The target is a protein from Planctomycetota that contains a co-chaperone DjlA N-terminal domain. The site considered here is built from helices and loops, with many acidic side chains among hydrophobic ones.

Target sequence: MADFPEPADERGDSAESCSDVPDGAAVFPLIPDELGIHPLLLAVIHAVVFFDGSDVEVINDAAANEALNYFATYLQRLRGPDLMRIREDMDCLIAFGKQEGWPKEEMQFLQGFLKEFGVGQGKVQQDVL

The binder is an antibody Fv, which starts as: VH: EVQLVQSGRGLVRPGGSLRLSCAASGFTFSEYAMSWVRQGPGMGLEWVSTIRDKGEKTYYVDSVKGRFTISRDNSKDTLFLHMTSLRAEDTAVYYCAKLGKRFNQPHYIGSWGQGTLVTVSS VL: DIVMTQSPSTLSASVGDRVTITCRASQSIGRNLAWYQQKPGKAPKLLMYKASYLETGVPSRFSGSGSGTEFTLTISSLQTDDFATYYCQKEKSHPLTFGPGTKVEIK

Predicted complex (target, then binder):
């Protein structure tokens, strides 16, 4: 009784069966595998969009802000070749979003992502060159 | 270029009613949340109300709950604020405001109308 | 409800000065903060959102920083066009409360 599958739309895959994501949830687009973008970067970006962009009725705002603070903390540990790879992958993602005609606000998010999270802003990483 | 052109009546007695309107152009009105923000004489800005892009959800500052109703007509690209039981402290310039969005969620105010002065006095 | 405060309420500075305005929230709001500029008799204008994202067309001498409960707006080299009142606003979660404003006067 309690194991009845989620309500499959017996009328086929209509709009009703494709709307299992809660209203107000923010979801980052699926990125083609062919771009070769680091899967962990994509996972983190997707999580950031979900926590930061979702309505407060879906994601409690205080909890989201706490999670985003931890994302920033760990992302700020990126250094050396790992940081260079992430910068290259972000440039690739930005170019893809431009090609796909993504909205201005989404493009500004991607273009500001590393700076917003403080990635690579430590003077030791940038100033030693 | 986003344009928010406001109209509506500016003078009313305490206890009276007034309806403000705001005609939108230069963007797809039905895709954006809208707000009203007011500024009393010599005062700072106060957020008053927000309505989601389809009208499915509304928010109000506590001081206007039960007296003000925000609404929109997406077929005519128009935002409204219906004000009733008006008080002297409601005297302000009322701004129509378009919210920006990130990932389809409203966040900040991207654009402002020219303002409508509402005076509540006997 | 989250209370937004700003300091100073008024400041005087000369053209070329570095100016810093502070906004404080009574509880953490993450980076959900916007800054607006308002000149007398005019509607406000968005300067930046999410604490640090500069709106299109806003000069690069404006910058923002902060998270949690304390935020700053910095004008690196004050220009005559920057004489205005500056408001912060908590964004995203409702109510979208404004700070009381900081008036920047040119000496």
């Amino acid at each position: 009784m309690a194991d009845f599958p989620e309500p499959a739309d017996e009328r086929g895959d209509s709009a009703e069966s494709c709307s299992d994501v809660p209203d107000g949830a923010a979801v980052f687009p699926l990125i083609p595998d062919e771009l070769g973008i680091h899967p962990l970067l994509l996972a983190v970006i997707h999580a950031v969009v979900f926590f930061d962009g979702s309505d407060v009725e879906v994601i409690n705002d205080a909890a989201a802000n706490e999670a985003l603070n931890y994302f920033a903390t760990y992302l700020q540990r990126l250094r050396g070749p790992d940081l260079m790879r992430i910068r290259e992958d972000m440039d690739c993602l930005i170019a893809f979003g431009k090609q796909e005609g993504w909205p201005k606000e989404e493009m500004q998010f991607l273009q500001g992502f590393l700076k917003e999270f403080g990635v690579g802003q430590g003077k030791v990483q940038q100033d030693v060159l | 270029e986003v344009q928010l052109v406001q109209s509506g009546r500016g003078l009313v007695r305490p206890g009276g009613s007034l309806r403000l309107s705001c005609a939108a152009s230069g963007f797809t009105f039905s895709e954006y949340a809208m707000s009203w923000v007011r500024q009393g004489p010599g005062m700072g800005l106060e957020w008053v109300s927000t309505i989601r892009d389809k009208g499915e959800k509304t928010y109000y500052v506590d001081s206007v709950k039960g007296r003000f109703t925000i609404s929109r007509d997406n077929s005519k690209d128009t935002l409204f604020l219906h004000m009733t039981s008006l008080r002297a402290e409601d005297t302000a310039v009322y701004y129509c405001a378009k919210l920006g969005k990130r990932f389809n969620q409203p966040h900040y105010i991207g654009s402002w109308g020219q303002g409508t002065l509402v005076t509540v006095s006997s | 409800d989250i209370v937004m405060t700003q300091s100073p309420s008024t400041l005087s500075a000369s053209v070329g000065d570095r100016v810093t305005i502070t906004c404080r929230a009574s509880q953490s709001i993450g980076r959900n903060l916007a800054w607006y500029q308002q000149k007398p008799g005019k509607a406000p204008k968005l300067l930046m959102y999410k604490a640090s994202y500069l709106e299109t067309g806003v000069p690069s001498r404006f910058s923002g920083s902060g998270s949690g409960t304390e935020f700053t707006l910095t004008i690196s080299s004050l220009q005559t066009d920057d004489f205005a009142t500056y408001y912060c606003q908590k964004e995203k979660s409702h109510p979208l409360t404004f700070g009381p404003g900081t008036k920047v006067e040119i000496k």

All structures and outcomes described here are computed predictions, untested by experiment. Residues are numbered sequentially along each chain, not by an antibody scheme. Binder residues are marked heavy or light, and unmarked residues belong to the target. Each step alters the reference, the best design so far, and its substitutions carry forward only if they improve on it.

## Step 1: Heavy 102, light 49 and 56

Heavy R102Q replaces an arginine that pairs with D52 and rests against E105. Light Y49F removes a hydroxyl bonded to Q108, and light T56A alters a residue grazing K104. Provided these substitutions are present, the binder's hold is predicted to loosen.

Heavy Q102 bonds to the E105 backbone, and light F49 lies against E105 and Q108. These contacts probably fail to repay the lost polar ones, which include the salt bridge from heavy R52 to D55.

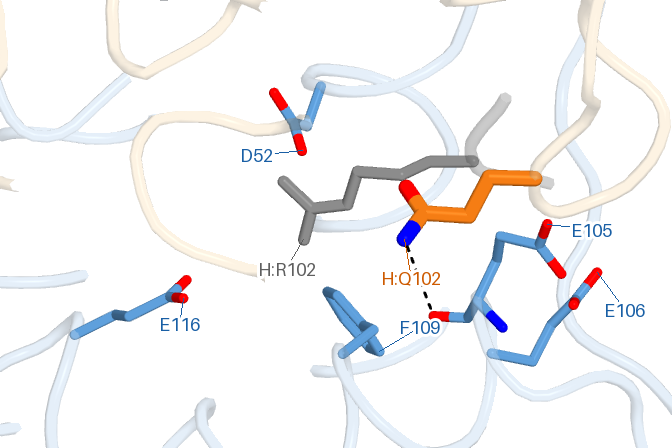
Heavy R102Q, with the old side chain gray, the new one orange, and target residues including D52 and E105 blue. Only one of the repeated predictions is pictured each time, with dashes for its possible hydrogen bonds; the text follows the consensus of the predictions, so the two can differ.

## Step 2: Heavy 52 and 100, light 53

Heavy R52G removes the partner of D55, heavy G100D changes a residue without steady contact, and light Y53F removes a hydrogen bond to E116. When it comes to this set, predicted binding gets worse.

Light F53 meets G112 and E116, and heavy K57 takes over D55. Heavy D100 sits close to E105, so charge repulsion may contribute.

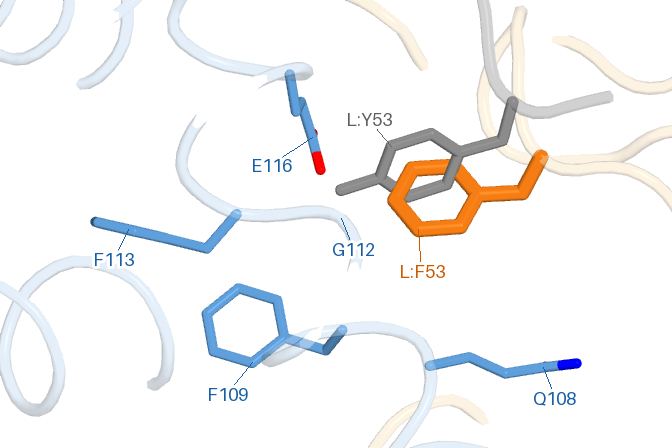
Light Y53F beside target G112 and E116.

## Step 3: Heavy 105 and 107, light 53

Heavy Q105S shortens a side chain lying against G24, A26 and G53, heavy H107S replaces one brushing D52 and G53, and light Y53F recurs. The variant's modelled affinity is seemingly about that of the reference, which stays.

Heavy S105 bonds to G53, backbone to backbone, and heavy N104 engages G24 and A25. Either such gains offset the losses, or the lost contacts matter little.

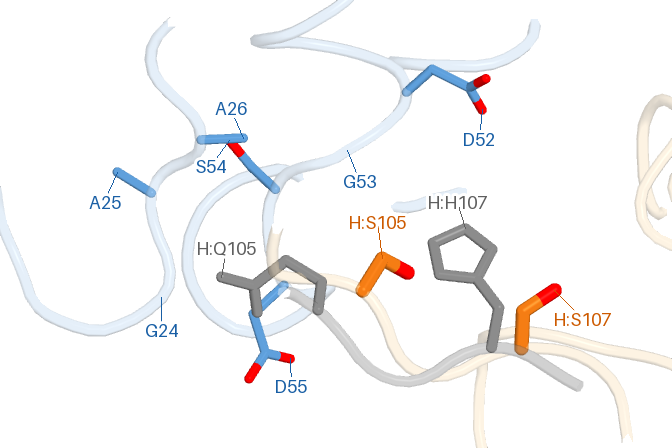
Heavy Q105S and heavy H107S near target G24, A26, D52 and G53.

## Step 4: Heavy 103, light 29 and 55

Heavy F103V replaces a ring nestled among F28, V49, E106 and F109. Light I29V and light E55R change residues that skim N65 and K104, respectively. For predicted binding, the combination is very harmful.

Heavy V103 reaches only V49. Since the light positions had little contact to lose, reduced hydrophobic burial is the likeliest cause.

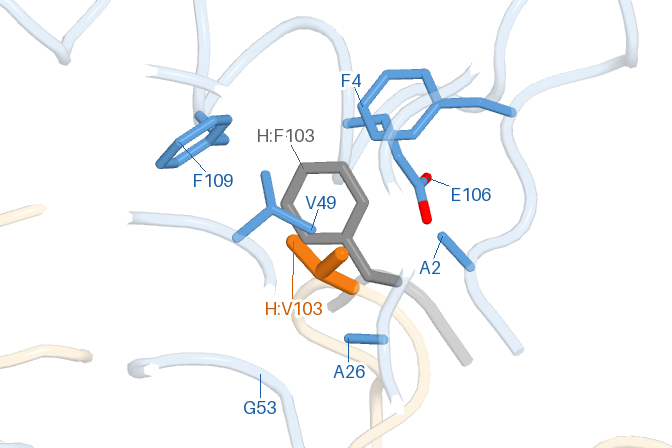
Heavy F103V among target V49, E106 and F109.

## Step 5: Heavy 52 and 105

Heavy R52K changes the cation facing D55, while heavy Q105S again trims the residue beside G24, A26 and G53. With both present, the binder's grip is expected to stay much the same, and the reference stands.

Heavy K52 keeps the salt bridge and heavy S105 bonds to the G53 backbone, suggesting that both positions allow some latitude.

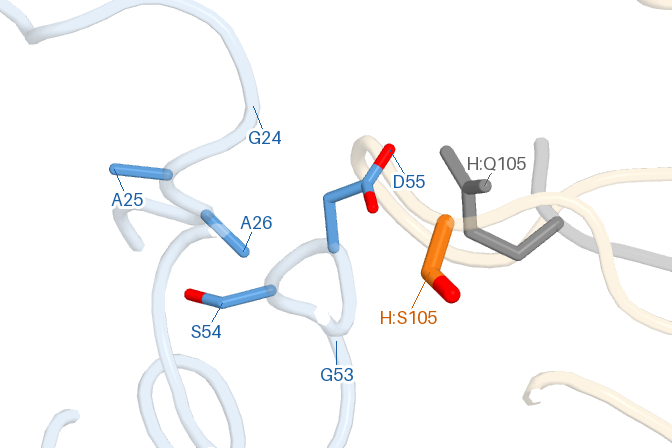
Heavy Q105S near target G24, A26 and G53.

## Step 6: Heavy 52, light 53 and 92

Heavy R52K and light Y53F, facing D55 and E116, now accompany light K92R, where the lysine pairs with D61 and bonds to the D52 backbone. Here, computed binding gets worse.

Light R92 keeps D61 but bonds to the backbone of F51 and S54 instead. Its companions have both appeared in neutral steps, so the bulkier arginine is the suspect, although its contacts show no obvious defect.

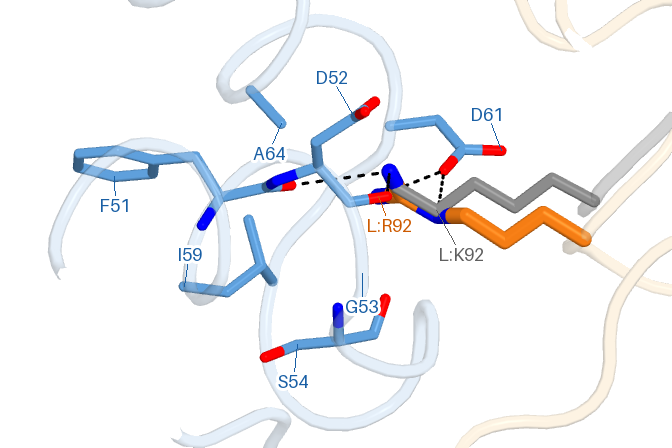
Light K92R with target F51, D52, S54 and D61.

## Step 7: Heavy 107, light 92

Heavy H107Y enlarges a residue at the fringe of D52 and G53, and light K92Y removes the charge paired with D61. Predicted affinity appears far lower than that of the reference.

The binder shifts, with heavy Y107 against E105 and light Y92 only skimming G53 and D55. A neutral ring probably cannot replace an ammonium group amid carboxylate and carbonyl oxygens.

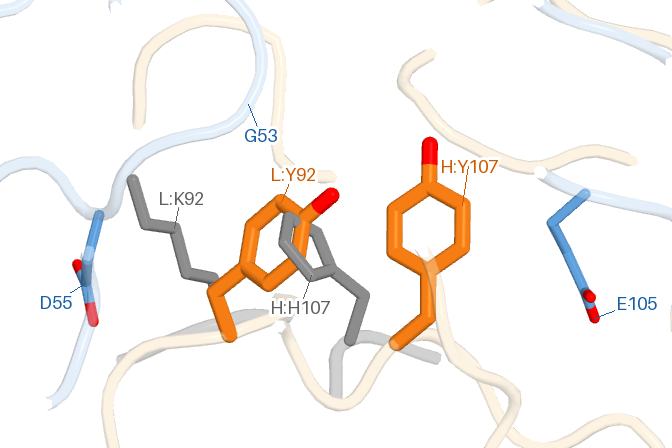
Light K92Y and heavy H107Y near target G53, D55 and E105, with the old binder laid onto the new pose.

## Step 8: Heavy 52 and 103, light 49

Heavy R52S alters the partner of D55, heavy F103E the ring against V49 and F109, and light Y49Q the tyrosine bonded to Q108. For modelled binding, these changes are severely damaging.

No reliable placement emerges, so new contacts cannot be read. A carboxylate would plausibly be unwelcome in a hydrophobic patch bordered by E106.

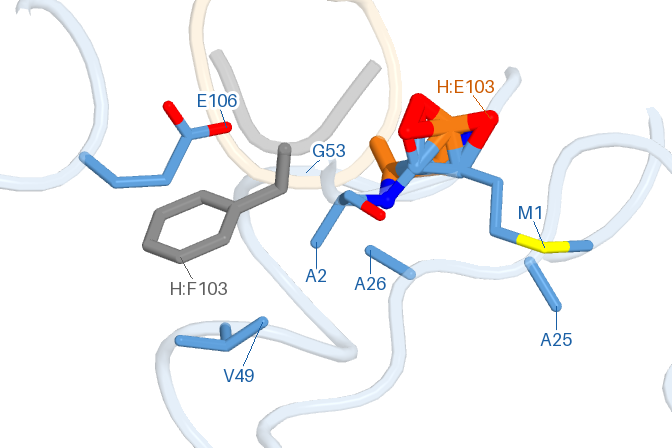
Heavy F103E with target A26, V49 and E106.

## Step 9: Light 53 and 93

Light Y53K replaces the tyrosine bonded to E116, and light S93E a serine that touches V56 and bonds to D61. Given this pair, the hold is predicted to weaken.

Light K53 gains a salt bridge to E116 as light R31 loses its own, so the new charge may merely exchange partners. Light E93 keeps V56 but forfeits the D61 bond.

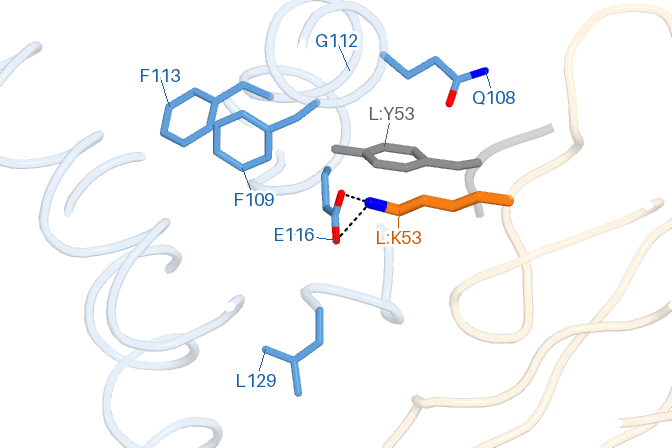
Light Y53K beside target G112 and E116.

## Step 10: Heavy 103, light 31 and 93

Heavy F103V again removes the ring from the hydrophobic patch, light R31S removes the partner of E116, and light S93T adds a methyl beside V56 and D61. In this case, predicted binding gets much worse.

The modelled complex is too uncertain to assign contacts. The result fits a need for the heavy F103 ring, though the lost charge may also count.

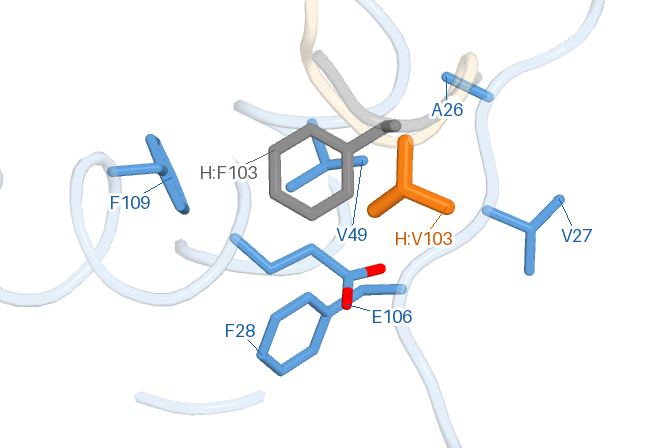
Heavy F103V with target F28, V49 and F109.

## Step 11: Light 30 and 53

Light G30F puts a ring where glycine scarcely reaches N65, and light Y53F removes the hydroxyl bonded to E116. The variant's computed affinity is seemingly higher, and it becomes the reference.

Light F30 settles against N65, L68, N69 and F117, and light F53 against G112, K115 and E116. The binder shifts, rearranging several heavy-chain contacts. Earlier sets containing light Y53F brought no gain, so the surface newly buried by light F30 is the likelier source.

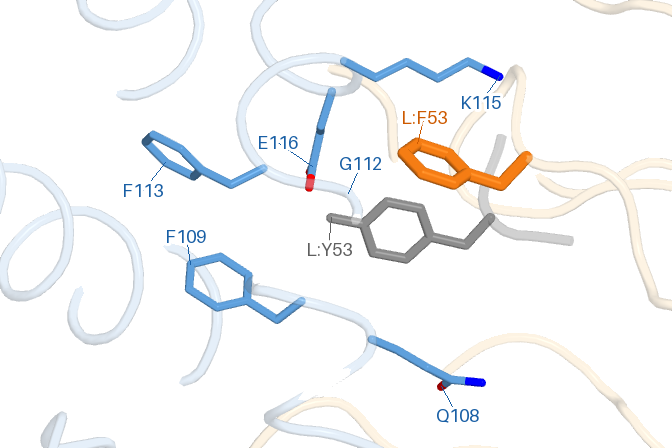
Light Y53F near target G112, K115 and E116.

## Step 12: Heavy 105, light 92

Heavy Q105A removes a side chain that now bonds to D55 and the S54 backbone. Light K92R replaces a lysine now bridging D52 and D61. For predicted binding, the pair is harmful.

Heavy A105 retains only G53, and light R92 pairs with D61 but no longer with D52. Either loss could matter, and lysine again seems the better fit.

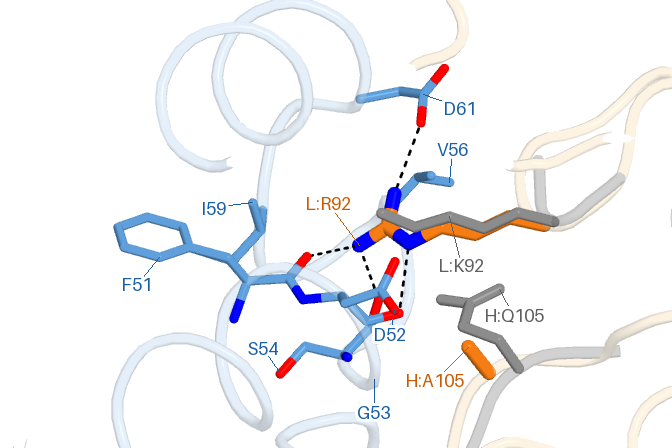
Light K92R and heavy Q105A with target D52, G53, S54 and D61.

## Step 13: Heavy 104 and 108, light 30

Heavy N104I replaces an amide bonded to the A25 backbone, heavy Y108M a ring grazing Q108, and light F30L the ring against L68 and F117. Provided all are present, the hold is expected to loosen greatly.

In a shifted pose, heavy I104 lies along G24 to A26, heavy M108 makes no lasting contact, and light L30 reaches only D61 and N65. Withdrawal from L68 and F117 may explain much of the decline.

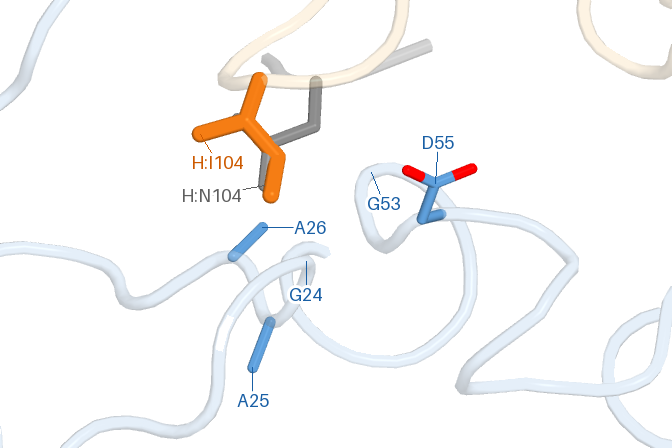
Heavy N104I beside target G24, A25 and A26.

## Step 14: Heavy 52 and 102, light 94

Heavy R52K changes the partner of D55, and heavy R102F replaces an arginine now touching F109 and paired with D52 and E116. Light H94Y alters a residue without steady contact. When it comes to these substitutions, predicted binding gets better, and the variant becomes the reference.

The pose adjusts, with heavy K52 keeping D55, heavy F102 covering D52, G53 and F109, and light Y94 reaching V56. An aromatic face may repay the lost salt bridges as the glutamine of step 1 could not, though the credit cannot be apportioned.

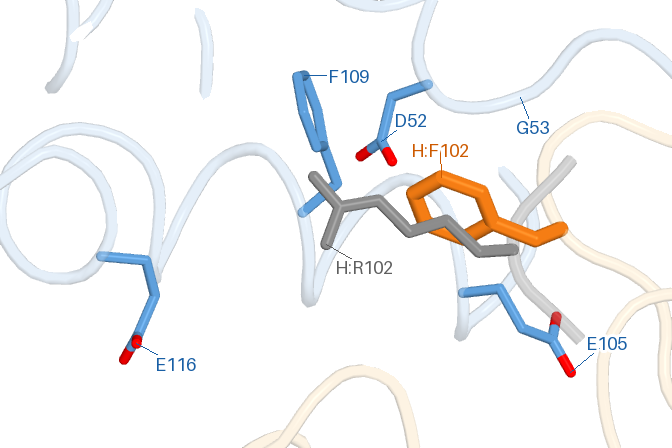
Heavy R102F among target D52, G53 and F109.

## Step 15: Heavy 52 and 103

Heavy K52H replaces the lysine paired with D55, and heavy F103R the ring among F28, V49, E106 and F109. Modelled affinity appears to fall far below that of the reference.

The binder shifts, and heavy H52 hardly reaches D55. Heavy R103 pairs with E106 but loses F28, while heavy F102 leaves G53 and F109. The new ion pair seems poor compensation for the disturbed packing.

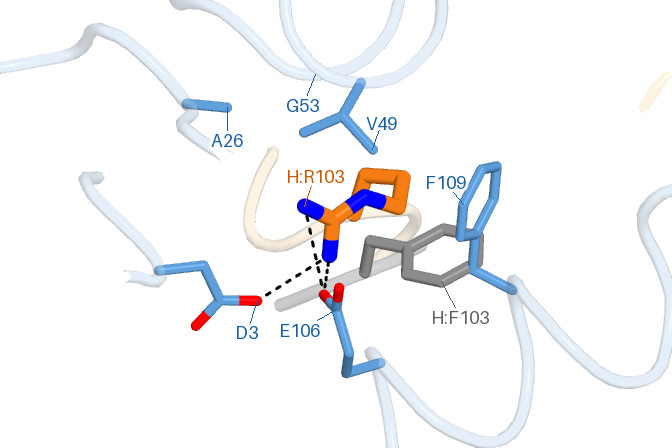
Heavy F103R near target V49, E106 and F109, with the old binder laid onto the new pose.

## Step 16: Heavy 106, light 53 and 93

Heavy P106D changes a proline brushing D55, light F53I a ring now against Q108 and F109, and light S93G the serine bonded to D61. For predicted binding, the set is very harmful.

Heavy D106 places like charge near D55, light I53 keeps only Q108, and light G93 loses the hydrogen bond. Repulsion, thinner packing and looser loops may all contribute.

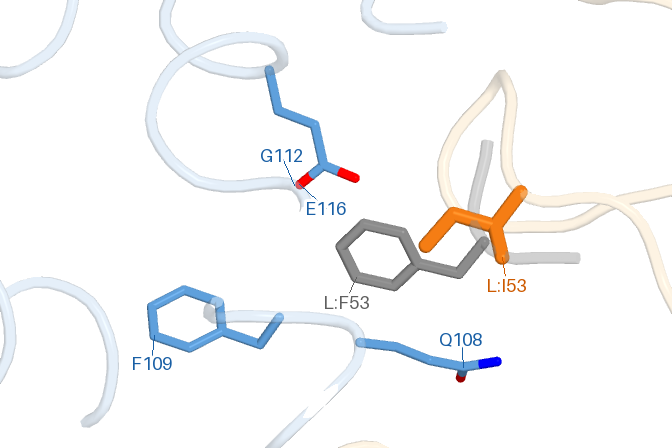
Light F53I beside target Q108 and F109.

## The resulting design

The best design is that of step 14, predicted to bind far better than the start. It carries heavy R52K and heavy R102F with light G30F, light Y53F and light H94Y.

Its sequence is: VH: EVQLVQSGRGLVRPGGSLRLSCAASGFTFSEYAMSWVRQGPGMGLEWVSTIKDKGEKTYYVDSVKGRFTISRDNSKDTLFLHMTSLRAEDTAVYYCAKLGKFFNQPHYIGSWGQGTLVTVSS VL: DIVMTQSPSTLSASVGDRVTITCRASQSIFRNLAWYQQKPGKAPKLLMYKASFLETGVPSRFSGSGSGTEFTLTISSLQTDDFATYYCQKEKSYPLTFGPGTKVEIK

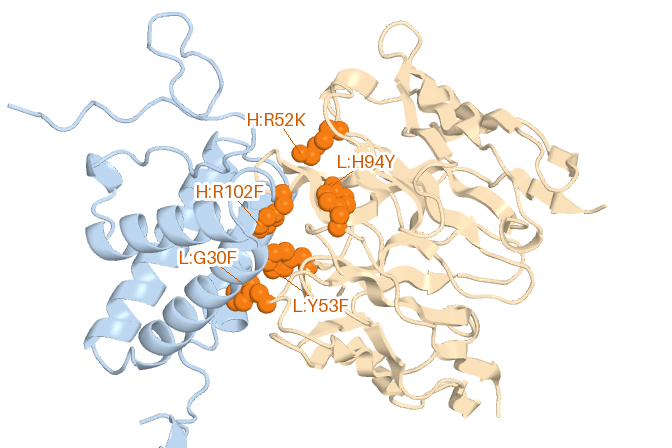
The whole final complex, with the target pale blue, the binder pale orange and side chains that differ from the start as orange spheres.

## What the target wants

Since no substitution is tested alone, the preferences at each position are inferences. The predictions favor aromatic rings on the site's hydrophobic surfaces: heavy F103 against F28, V49 and F109, and light F30 against L68 and F117. Heavy F102, light F53 and light Y94 extend that packing.

They also favor well-fitted partners for the acids, notably lysine at light 92 and serine at light 93 for D61, and lysine or arginine at heavy 52 for D55. Light R31 and light K50 add salt bridges to E116 and D52.

They disfavor small or charged residues at heavy 103, bulkier replacements for light K92, aliphatic residues in place of the rings at light 30 and light 53, and new carboxylates near D55, D61 or E105.